Engineer: The target is a DUF3658 domain-containing protein from Xanthomonadaceae.

Target sequence: MSDSQYEPADAAPDEAALKRIAALRPEQLQAIDAVLMNACDGQWRKVASVVGRAMGCIPDRVPGIPDGFYAARVSGLVARGLLESQGDLSRMRYSEVRLTMKPAGSV

Starting antibody Fv: VH: QVQLQESGPGLVKPSQTLSLTCSFSGFSLSSSKQAVGWIRQPSGKGLEWLAHIFSYDDNDYNPSLKSRLTISKDTSKNQVSLKITSVTAADTAVYFCAHSKSYGSYLDYWGQGTLVTVSS VL: DIQMTQSTSSLSASVGDRVTITCRASQSVSDDTNWYQQKPGKAVKLLIYYADSLQSGVPSRFSGSGSGTDYTLTISSLQQEDFATYFCQQDYSYVLTFGQGTKLEIK

Here is the predicted structure of the unmutated complex.
């Protein structure tokens, strides 16, 4: 990861953390995203709260992966349209997410 | 076991700077999501949040007091400091420091508090 | 700022009573509401976080409930050591705010 996406509030990953992140398989990433999605509902929820709750629930979570990684996964879910966001999404303490409302024309 | 203890001057004259120190054990602010917050309580009144300092060099301040507040840390000593400039009688209160394990959210352990009186 | 209002400043009750203390937020806080107990000369104690989660070491007679703007703390059978002041607090916003407190007194 040559470009910094981390907020000043998050720990910079050390070399060991970067190796652990790089070793995650697609099915592990899907499980992480599923737990993050399960921590969301139709209400606006603080991203830091979503990340904090989810990290306690990830099955076989790899230790030493920093909180900023999970916040980046939330940003990815927003970019994919699965979550809506408000506030400064690059700063997890200053942003909120919720499940995307029904897509247009789906009702 | 998380423990926090406040220390302060007891008495401060108006217009001076109030300096407080929180000494803690059972956690570190060097590489975690944890935070230390400062809260005050005037006699017989409610609680007012002042500031948080996080493991990373990021701080949140109560906007109503931000121009007078400075929070800092010394991670090697497990200490957090709060300065309040230009104090008045309205700054007389018991001052608490408290631990948050989750990004400055709920405050799971508090110190016993230290009384600071601002008086001529 | 999000205002937290405890409409009752003082409440008298007897040992064994069921006691309910209420708190109203000026906007929805999405269950980001916490409850604290304060006794003179003692450190403030967290009782409930995330509206209804019991902090470790807190007796099960304490419970929290609510959603949106309206939250409650319940003590199911009041004990002598429960006479104290109780505060609600929101952490939906990075600007933390507390209710004014409800003092629970011996009847």
């Amino acid at each position: 990861m040559s470009d910094s996406q981390y907020e000043p509030a998050d720990a910079a990953p050390d070399e060991a953390a970067l190796k652990r992140i790089a070793a995650l398989r697609p099915e592990q990433l899907q499980a992480i995203d599923a737990v993050l999605m399960n921590a969301c509902d139709g209400q606006w929820r603080k991203v830091a709260s979503v990340v904090g709750r989810a990290m306690g629930c990830i099955p076989d979570r790899v230790p030493g992966i920093p909180d900023g990684f999970y916040a980046a996964r939330v940003s990815g879910l927003v970019a994919r349209g699965l979550l809506e966001s408000q506030g400064d999404l690059s700063r997890m303490r200053y942003s909120e997410v919720r499940l995307t409302m029904k897509p247009a024309g789906s009702v | 076991q998380v423990q926090l203890q406040e220390s302060g001057p007891g008495l401060v004259k108006p217009s001076q700077t109030l300096s407080l120190t929180c000494s803690f054990s059972g956690f570190s602010l060097s590489s975690s999501k944890q935070a230390v917050g400062w809260i005050r309580q005037p006699s017989g009144k409610g609680l007012e949040w002042l500031a948080h300092i996080f493991s990373y060099d990021d701080n949140d301040y109560n906007p109503s007091l931000k121009s007078r507040l400075t929070i800092s840390k010394d991670t090697s000593k497990n200490q957090v400091s709060l300065k309040i400039t230009s104090v008045t009688a309205a700054d007389t209160a018991v001052y608490f420091c408290a631990h948050s394990k989750s990004y400055g959210s709920y405050l799971d352990y508090w110190g016993q508090g230290t009384l600071v009186t601002v008086s001529s | 700022d999000i205002q937290m209002t405890q409409s009752t400043s003082s409440l008298s009750a007897s040992v064994g009573d069921r006691v309910t203390i209420t708190c109203r937020a000026s906007q929805s806080v999405s269950d980001d509401t916490n409850w604290y107990q304060q006794k003179p000369g003692k450190a403030v104690k967290l009782l409930i976080y995330y509206a209804d989660s019991l902090q470790s070491g807190v007796p099960s007679r304490f419970s929290g409930s609510g959603s949106g703007t309206d939250y409650t703390l319940t003590i199911s059978s009041l004990q002598q050591e429960d006479f104290a002041t109780y505060f609600c607090q929101q952490d939906y916003s990075y600007v933390l705010t507390f209710g004014q407190g409800t003092k629970l007194e011996i009847k």

Analyst: All structures and binding changes here are computed predictions, not laboratory measurements.

Engineer: Take H:Asp60 to Glu, with each chain numbered sequentially, H: and L: marking the antibody's heavy and light chains, and target residues unprefixed. This CDR-H2 aspartate forms a salt bridge with Arg93 and a hydrogen bond with Tyr94. Is the substitution a predicted gain or loss?

Analyst: Seemingly a large loss. The design has no reliable pose. Glutamate keeps the charge, so its extra length probably misplaces the carboxylate.

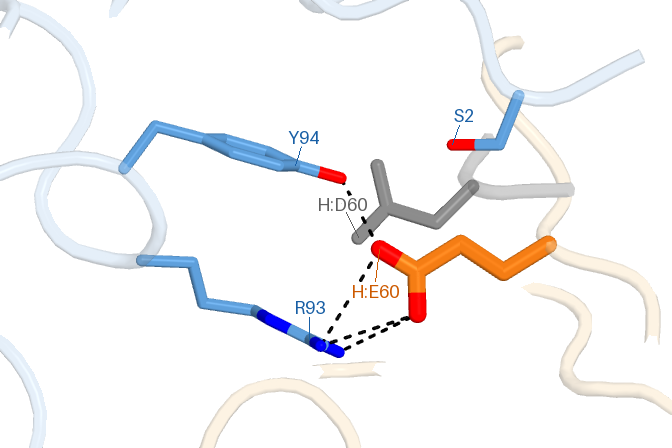
H:Asp60 to Glu, with the old side chain gray, the new one orange, and target Ser2, Arg93 and Tyr94 blue. Only one of the repeated predictions is pictured each time, with dashes for its possible hydrogen bonds; the text goes by what most predictions agree on, which may be fewer bonds.

Engineer: In CDR-L3, L:Tyr94 rests against the target's Tyr94. Does L:Tyr94 to Leu strengthen predicted binding?

Analyst: No, modelled binding gets weaker. The placement is too uncertain for contacts to explain why.

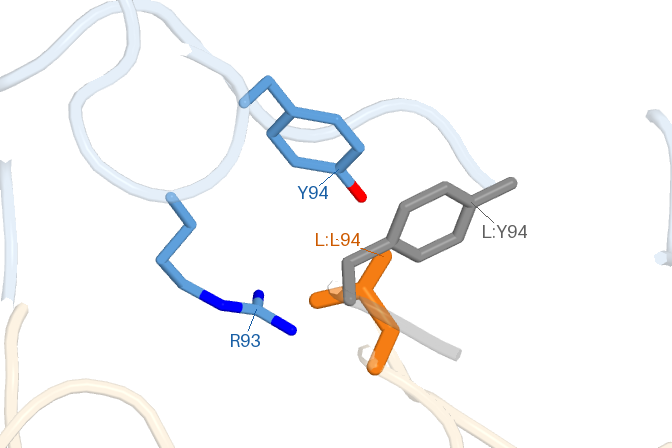
L:Tyr94 to Leu, with target Arg93 and Tyr94.

Engineer: L:Asp31 in CDR-L1 pairs with Arg45, and L:Tyr50 in CDR-L2 lies against Arg53. Do L:Asp31 to Tyr and L:Tyr50 to Trp reduce predicted affinity?

Analyst: Yes, sharply, and no dependable pose emerges. Lost charge pairing or added bulk could be responsible, but the substitutions cannot be separated.

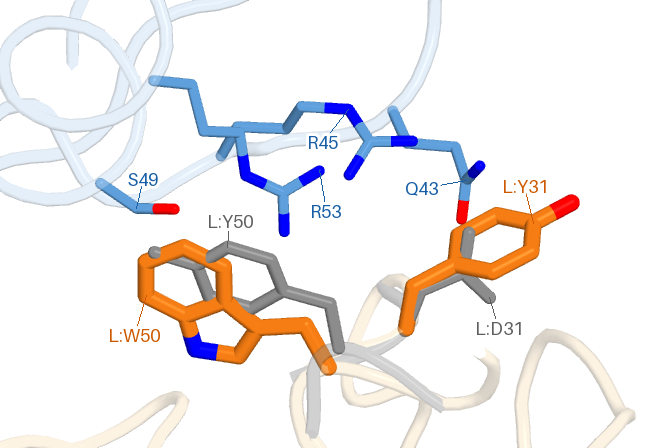
L:Asp31 to Tyr and L:Tyr50 to Trp, overlaid on the earlier pose with target Gln43, Arg45, Ser49 and Arg53.

Engineer: L:Ser30 in CDR-L1 hydrogen-bonds to Trp44's backbone, and its own backbone bonds to Arg45. Is L:Ser30 to Asn an expected gain or loss?

Analyst: Apparently a large loss, with the binder's position unresolved. A short hydroxyl probably meets that backbone better than a longer amide.

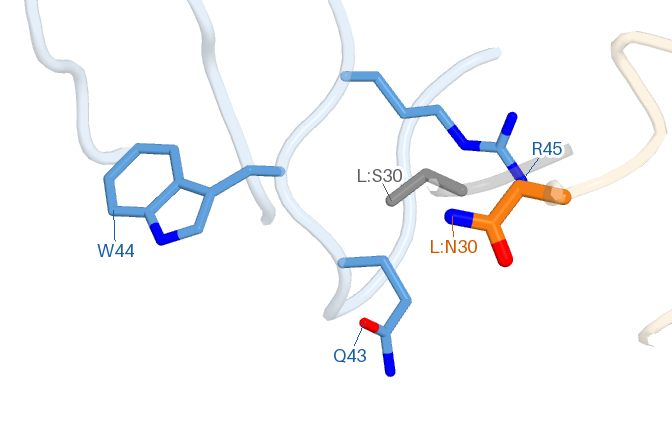
L:Ser30 to Asn, with target Gln43, Trp44 and Arg45.

Engineer: H:Lys33 in CDR-H1 leans on Asp67, while H:Ser102 in CDR-H3 grazes Gly52. Do H:Lys33 to Ser and H:Ser102 to Thr strengthen modelled binding?

Analyst: Yes, predicted binding strengthens, and both enter the running best. H:Ser33 still touches Asp67, and H:Thr102 brushes Ala48 and Gly52. L:Tyr50 gains contact with Gly52, while H:Tyr103 loses its hydrogen bond to Asp67. A smaller residue may fit better beside Asp67, though neither substitution earns separate credit.

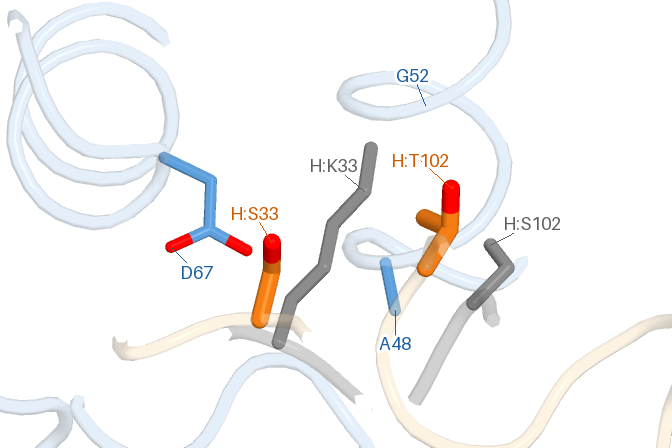
H:Lys33 to Ser and H:Ser102 to Thr, with target Ala48, Gly52 and Asp67.

Engineer: From there, H:Thr102 to Ser reverts the residue brushing Ala48 and Gly52, and L:Tyr94 to Asn removes the ring against Tyr94. Does the pair reduce predicted affinity?

Analyst: No, it raises it greatly, and this design becomes the running best. H:Ser102 hydrogen-bonds to Asp67, L:Asn94 bonds to Lys46 and Arg93's backbone, and L:Asp91 regains a backbone bond to Lys46. Compact polar groups seem to suit these partners, but each substitution's share is unknown.

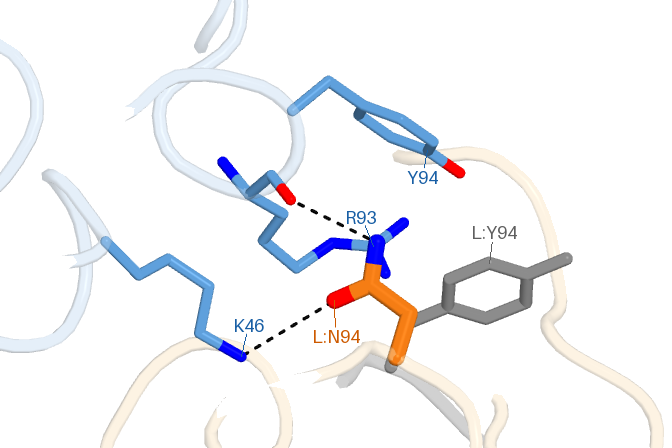
L:Tyr94 to Asn, with target Lys46, Arg93 and Tyr94.

Engineer: H:Ser33 now hydrogen-bonds to Asp67, and the backbone of L:Tyr92 in CDR-L3 bonds to Lys46. Are H:Ser33 to Gly and L:Tyr92 to Ser a predicted gain or loss?

Analyst: Seemingly a large loss. H:Gly33 hardly reaches Asp67, L:Ser92 has no stable contact, and the binder shifts. H:Tyr56 moves from Ala11 to Pro8, and H:Asp57 loses its salt bridges to Arg91 and Arg93. New hydrogen bonds from H:Tyr103 to Asp67 and H:Ser105 to Ser49 do not compensate. Either removed side chain may have steadied the pose.

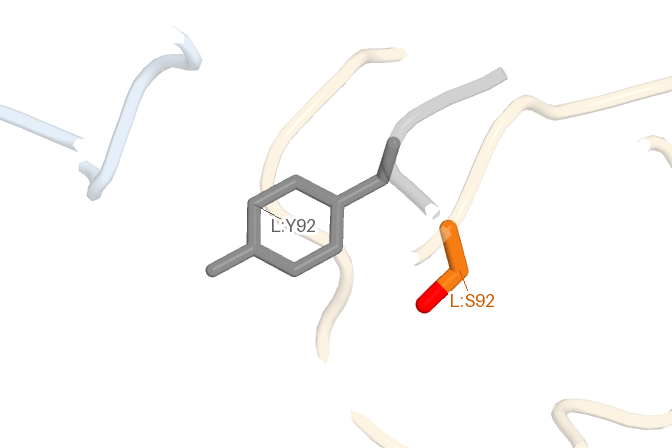
L:Tyr92 to Ser, with the earlier binder overlaid on the new pose and no target residue near enough to draw.

Engineer: H:Tyr56 in CDR-H2 touches Ala11. Does H:Tyr56 to Arg strengthen predicted binding?

Analyst: No, it is expected to weaken. H:Arg56 keeps the Ala11 contact and bonds to Ala9's backbone, while H:Asp57 loses its salt bridges. Positive charge may be unwelcome in a loop facing Arg91 and Arg93.

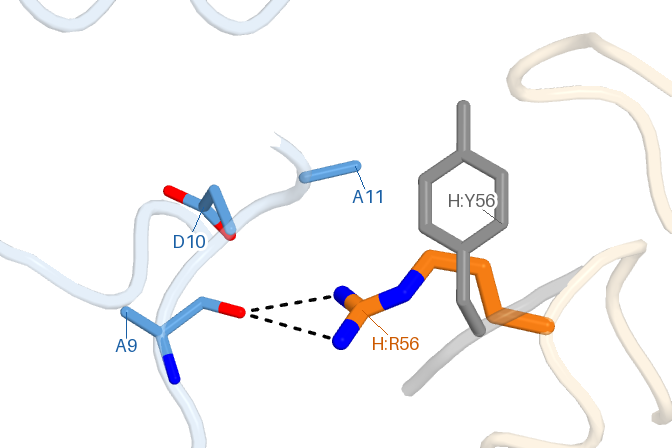
H:Tyr56 to Arg, with target Ala9, Asp10 and Ala11.

Engineer: H:Asp58 in CDR-H2 pairs with Arg91, and L:Ser30 bonds to Trp44 and Arg45. Do H:Asp58 to His and L:Ser30 to Leu reduce computed affinity?

Analyst: Yes, they reduce it. H:His58 lies against Glu7. L:Leu30 touches Gln43 and Arg45 and makes backbone bonds to Arg45 and Arg53, but the Trp44 bond is gone. So are the H:Asp57 bridges and H:Tyr56's contact with Ala11. The missing hydroxyl may matter, though this pair alone cannot establish that.

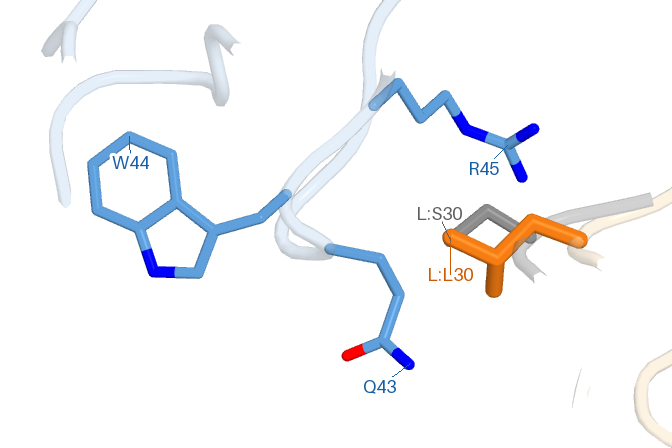
L:Ser30 to Leu, with target Gln43, Trp44 and Arg45.

Engineer: H:Ser33 to Asn replaces a partner of Asp67, and L:Ser30 to Glu replaces the serine holding Trp44 and Arg45. Is that a modelled gain or loss?

Analyst: Apparently a large loss, without a trustworthy pose. Either site may be too tight for a longer side chain.

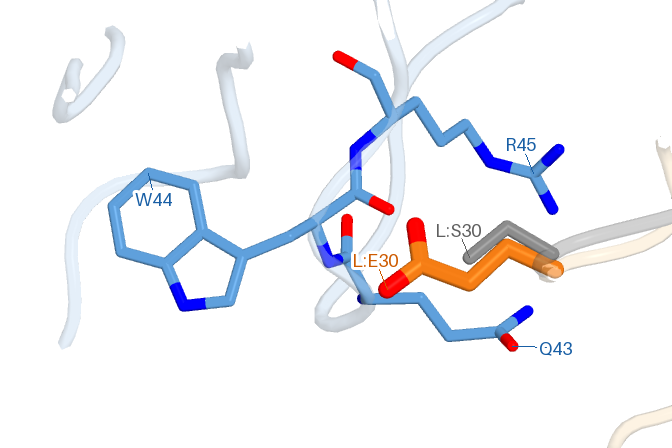
L:Ser30 to Glu, overlaid on the earlier pose with target Gln43, Trp44 and Arg45.

Engineer: In CDR-H2, H:Phe54 lies against Arg93, and H:Asp57 bridges to Arg91 and Arg93 while sitting near the like-charged Asp10. Do H:Phe54 to Glu and H:Asp57 to Asn strengthen predicted binding?

Analyst: No, it gets much weaker. H:Glu54 forms a salt bridge with Arg93, but H:Asn57 finds no lasting partner and H:Ser33 loses its Asp67 bond. Charge pairing may be a poor replacement for aromatic packing here, although either substitution could be responsible.

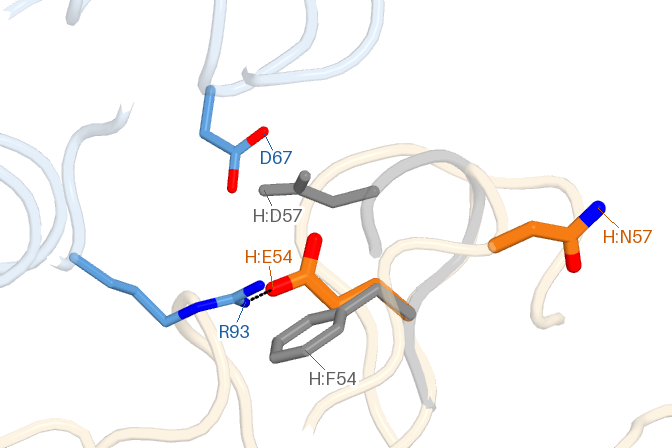
H:Phe54 to Glu and H:Asp57 to Asn, with target Asp67 and Arg93 and the earlier binder overlaid on the new pose.

Engineer: H:Asp58 pairs with Arg91, and H:Tyr103 in CDR-H3 contacts Asp67, Met92 and Arg93. Do H:Asp58 to Pro and H:Tyr103 to Trp reduce expected affinity?

Analyst: No, they leave it about the same, and the running best stands. H:Pro58 meets Glu7 and Pro8, while H:Trp103 covers the helical residues Ala48, Gly52, Met55 and Asp67. New packing may balance the lost contacts, or the substitutions may offset each other.

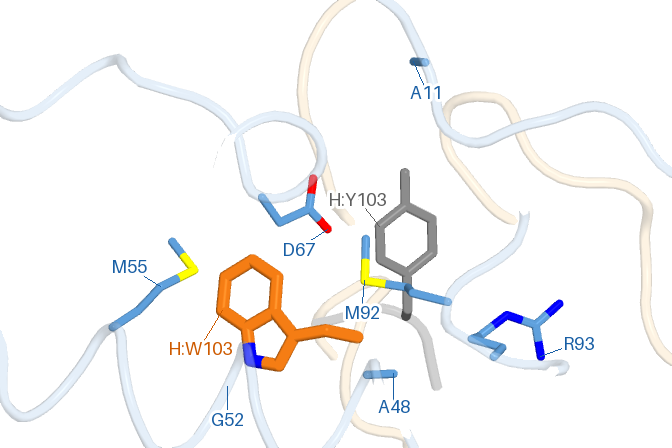
H:Tyr103 to Trp, with target residues including Ala48, Gly52, Met55, Asp67, Met92 and Arg93.

Engineer: H:Asp60 still pairs with Arg93. Is H:Asp60 to Arg a predicted gain or loss?

Analyst: Seemingly a large loss. H:Arg60 forms a salt bridge with Glu7 but puts positive charge beside Arg93. The H:Asp57 bridges and L:Asn94's bond to Lys46 disappear. Given the glutamate result, both charge and length probably matter.

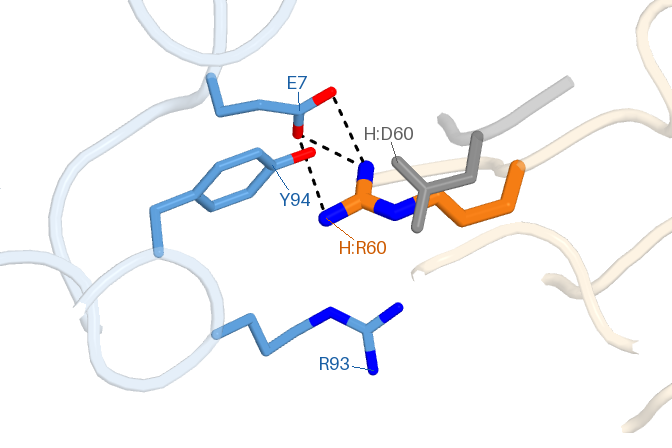
H:Asp60 to Arg, with target Glu7, Arg93 and Tyr94.

Engineer: Does H:Ser33 to Arg, replacing the hydroxyl bonded to Asp67, strengthen modelled binding?

Analyst: No, it gets weaker. H:Arg33 lies against Met55 and Asp67. H:Asp58 gains a bridge to Arg93 and H:Tyr103 a bond to Asp67, while the H:Asp57 bridges and H:Tyr56's Ala11 contact go. The long side chain probably disturbs the fit.

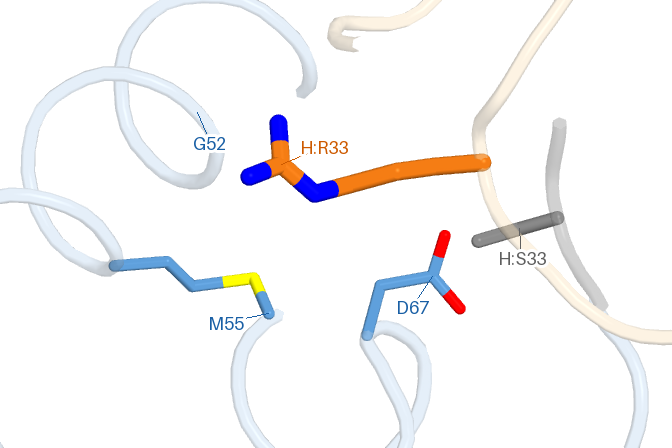
H:Ser33 to Arg, with target Gly52, Met55 and Asp67.

Engineer: H:Tyr56 touches Ala11, and H:Tyr103 contacts Asp67, Met92 and Arg93. Do H:Tyr56 to Arg and H:Tyr103 to Glu reduce predicted affinity?

Analyst: Yes, they lower it. H:Glu103 keeps touching Met92 and Arg93, with a backbone bond to the latter, but sits near Asp67. H:Arg56 approaches Arg93, and H:Asp57 loses its bridges. Repulsion is plausible at both sites, but H:Arg56 is unfavorable alone, so the glutamate's cost is unclear.

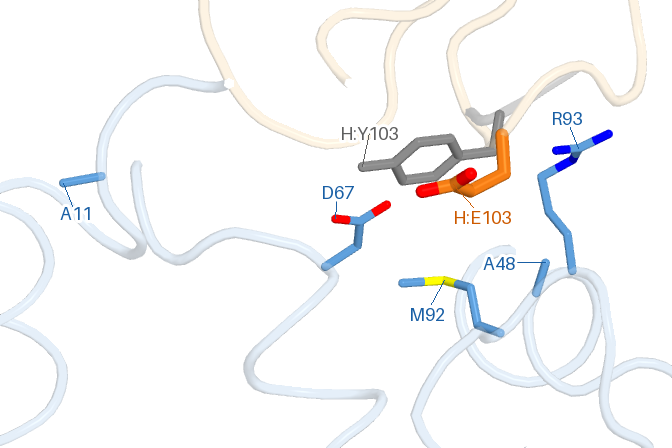
H:Tyr103 to Glu, with target Ala11, Ala48, Asp67, Met92 and Arg93.

Engineer: H:Ser33 bonds to Asp67, and L:Tyr50 covers Gly52 and Arg53. Is H:Ser33 to Arg with L:Tyr50 to Phe an expected gain or loss?

Analyst: Apparently a loss. H:Arg33 now forms a salt bridge with Asp67 and L:Phe50 preserves the ring's contacts, while H:Tyr56 leaves Ala11. The arginine alone also loses, so the missing tyrosine hydroxyl need not be the cause.

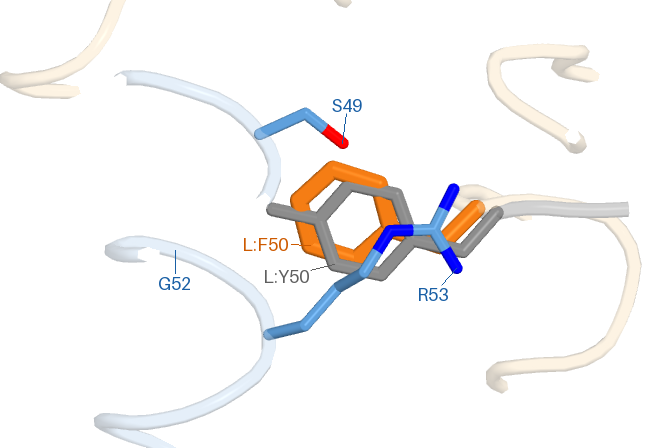
L:Tyr50 to Phe, with target Ser49, Gly52 and Arg53.

Engineer: Does L:Tyr50 to Asp, exchanging that ring on Gly52 and Arg53 for an acid, strengthen predicted binding?

Analyst: No, it gets far weaker, and the binder cannot be placed reliably. This patch of helix probably needs a broad packing surface more than another charge.

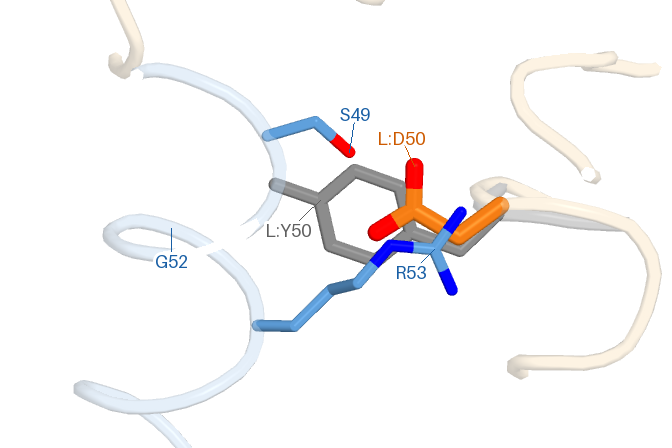
L:Tyr50 to Asp, overlaid on the earlier pose with target Ser49, Gly52 and Arg53.

Engineer: Does H:Asp58 to His alone, removing an acid paired with Arg91, reduce computed affinity?

Analyst: No, it raises it, giving a new running best. H:His58 rests on Glu7 and Pro8, H:Tyr56 leaves Ala11 to hydrogen-bond with Glu7, and L:Asn94 adds a bond and packing with Arg93. These apparently outweigh the loss of salt bridges from both H:58 and H:Asp57. The result also points to L:Leu30 as the liability in the earlier histidine design.

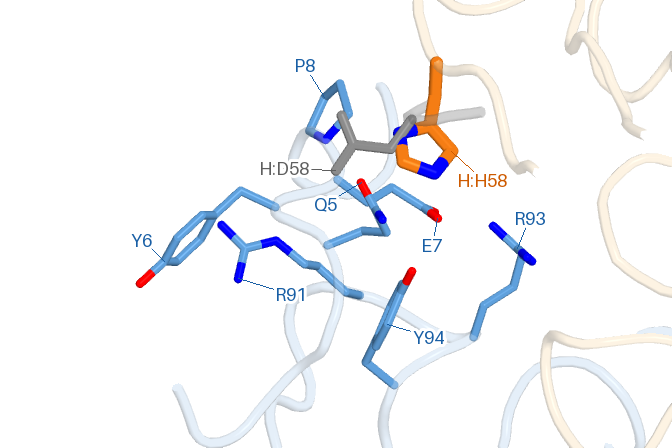
H:Asp58 to His, with target Gln5, Tyr6, Glu7, Pro8, Arg91, Arg93 and Tyr94.

Engineer: Which design ranks highest overall?

Analyst: The one carrying H:Lys33 to Ser, H:Asp58 to His and L:Tyr94 to Asn. It is predicted to bind far better than the start, with a confidently modelled interface.

Its sequence: VH: QVQLQESGPGLVKPSQTLSLTCSFSGFSLSSSSQAVGWIRQPSGKGLEWLAHIFSYDHNDYNPSLKSRLTISKDTSKNQVSLKITSVTAADTAVYFCAHSKSYGSYLDYWGQGTLVTVSS VL: DIQMTQSTSSLSASVGDRVTITCRASQSVSDDTNWYQQKPGKAVKLLIYYADSLQSGVPSRFSGSGSGTDYTLTISSLQQEDFATYFCQQDYSNVLTFGQGTKLEIK

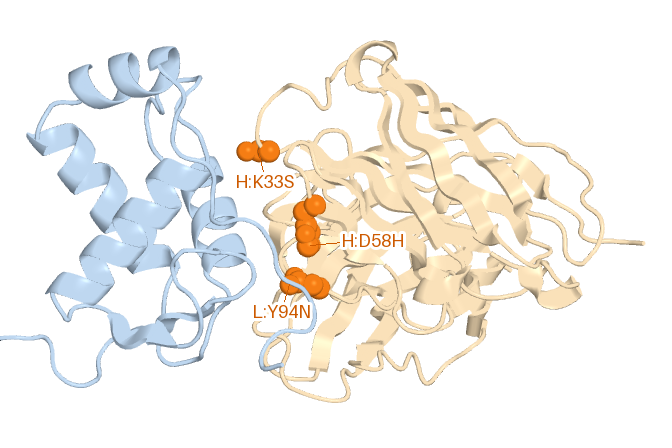
The whole final complex, with the target pale blue, the binder pale orange and side chains that differ from the start as orange spheres.

Engineer: What does this target want from a binder?

Analyst: The predictions favor short polar side chains at hydrogen-bonding sites: serines at H:33 and H:102 for Asp67, serine at L:30 for the Gln43 to Arg45 loop, and asparagine at L:94 for Lys46 and Arg93. The backbones of L:Asp91 and L:Tyr92 also hold Lys46.

They favor rings for packing: H:Phe54 on Arg93, H:Tyr56 and H:His58 on the loop around Glu7, and H:Tyr103 and L:Tyr50 on the helical surface around Gly52. Aspartates supply the charge pairs, with H:60 facing Arg93, L:31 facing Arg45 and L:32 facing Arg53. Several of these preferences rest only on paired substitutions or modelled contacts.

The predictions argue against lengthening L:30 or H:60, putting arginine at H:33, H:56 or H:60, and replacing packing rings with acids, most clearly at L:50. An extra salt bridge is no guarantee of a predicted gain, and fit appears to matter as much as charge.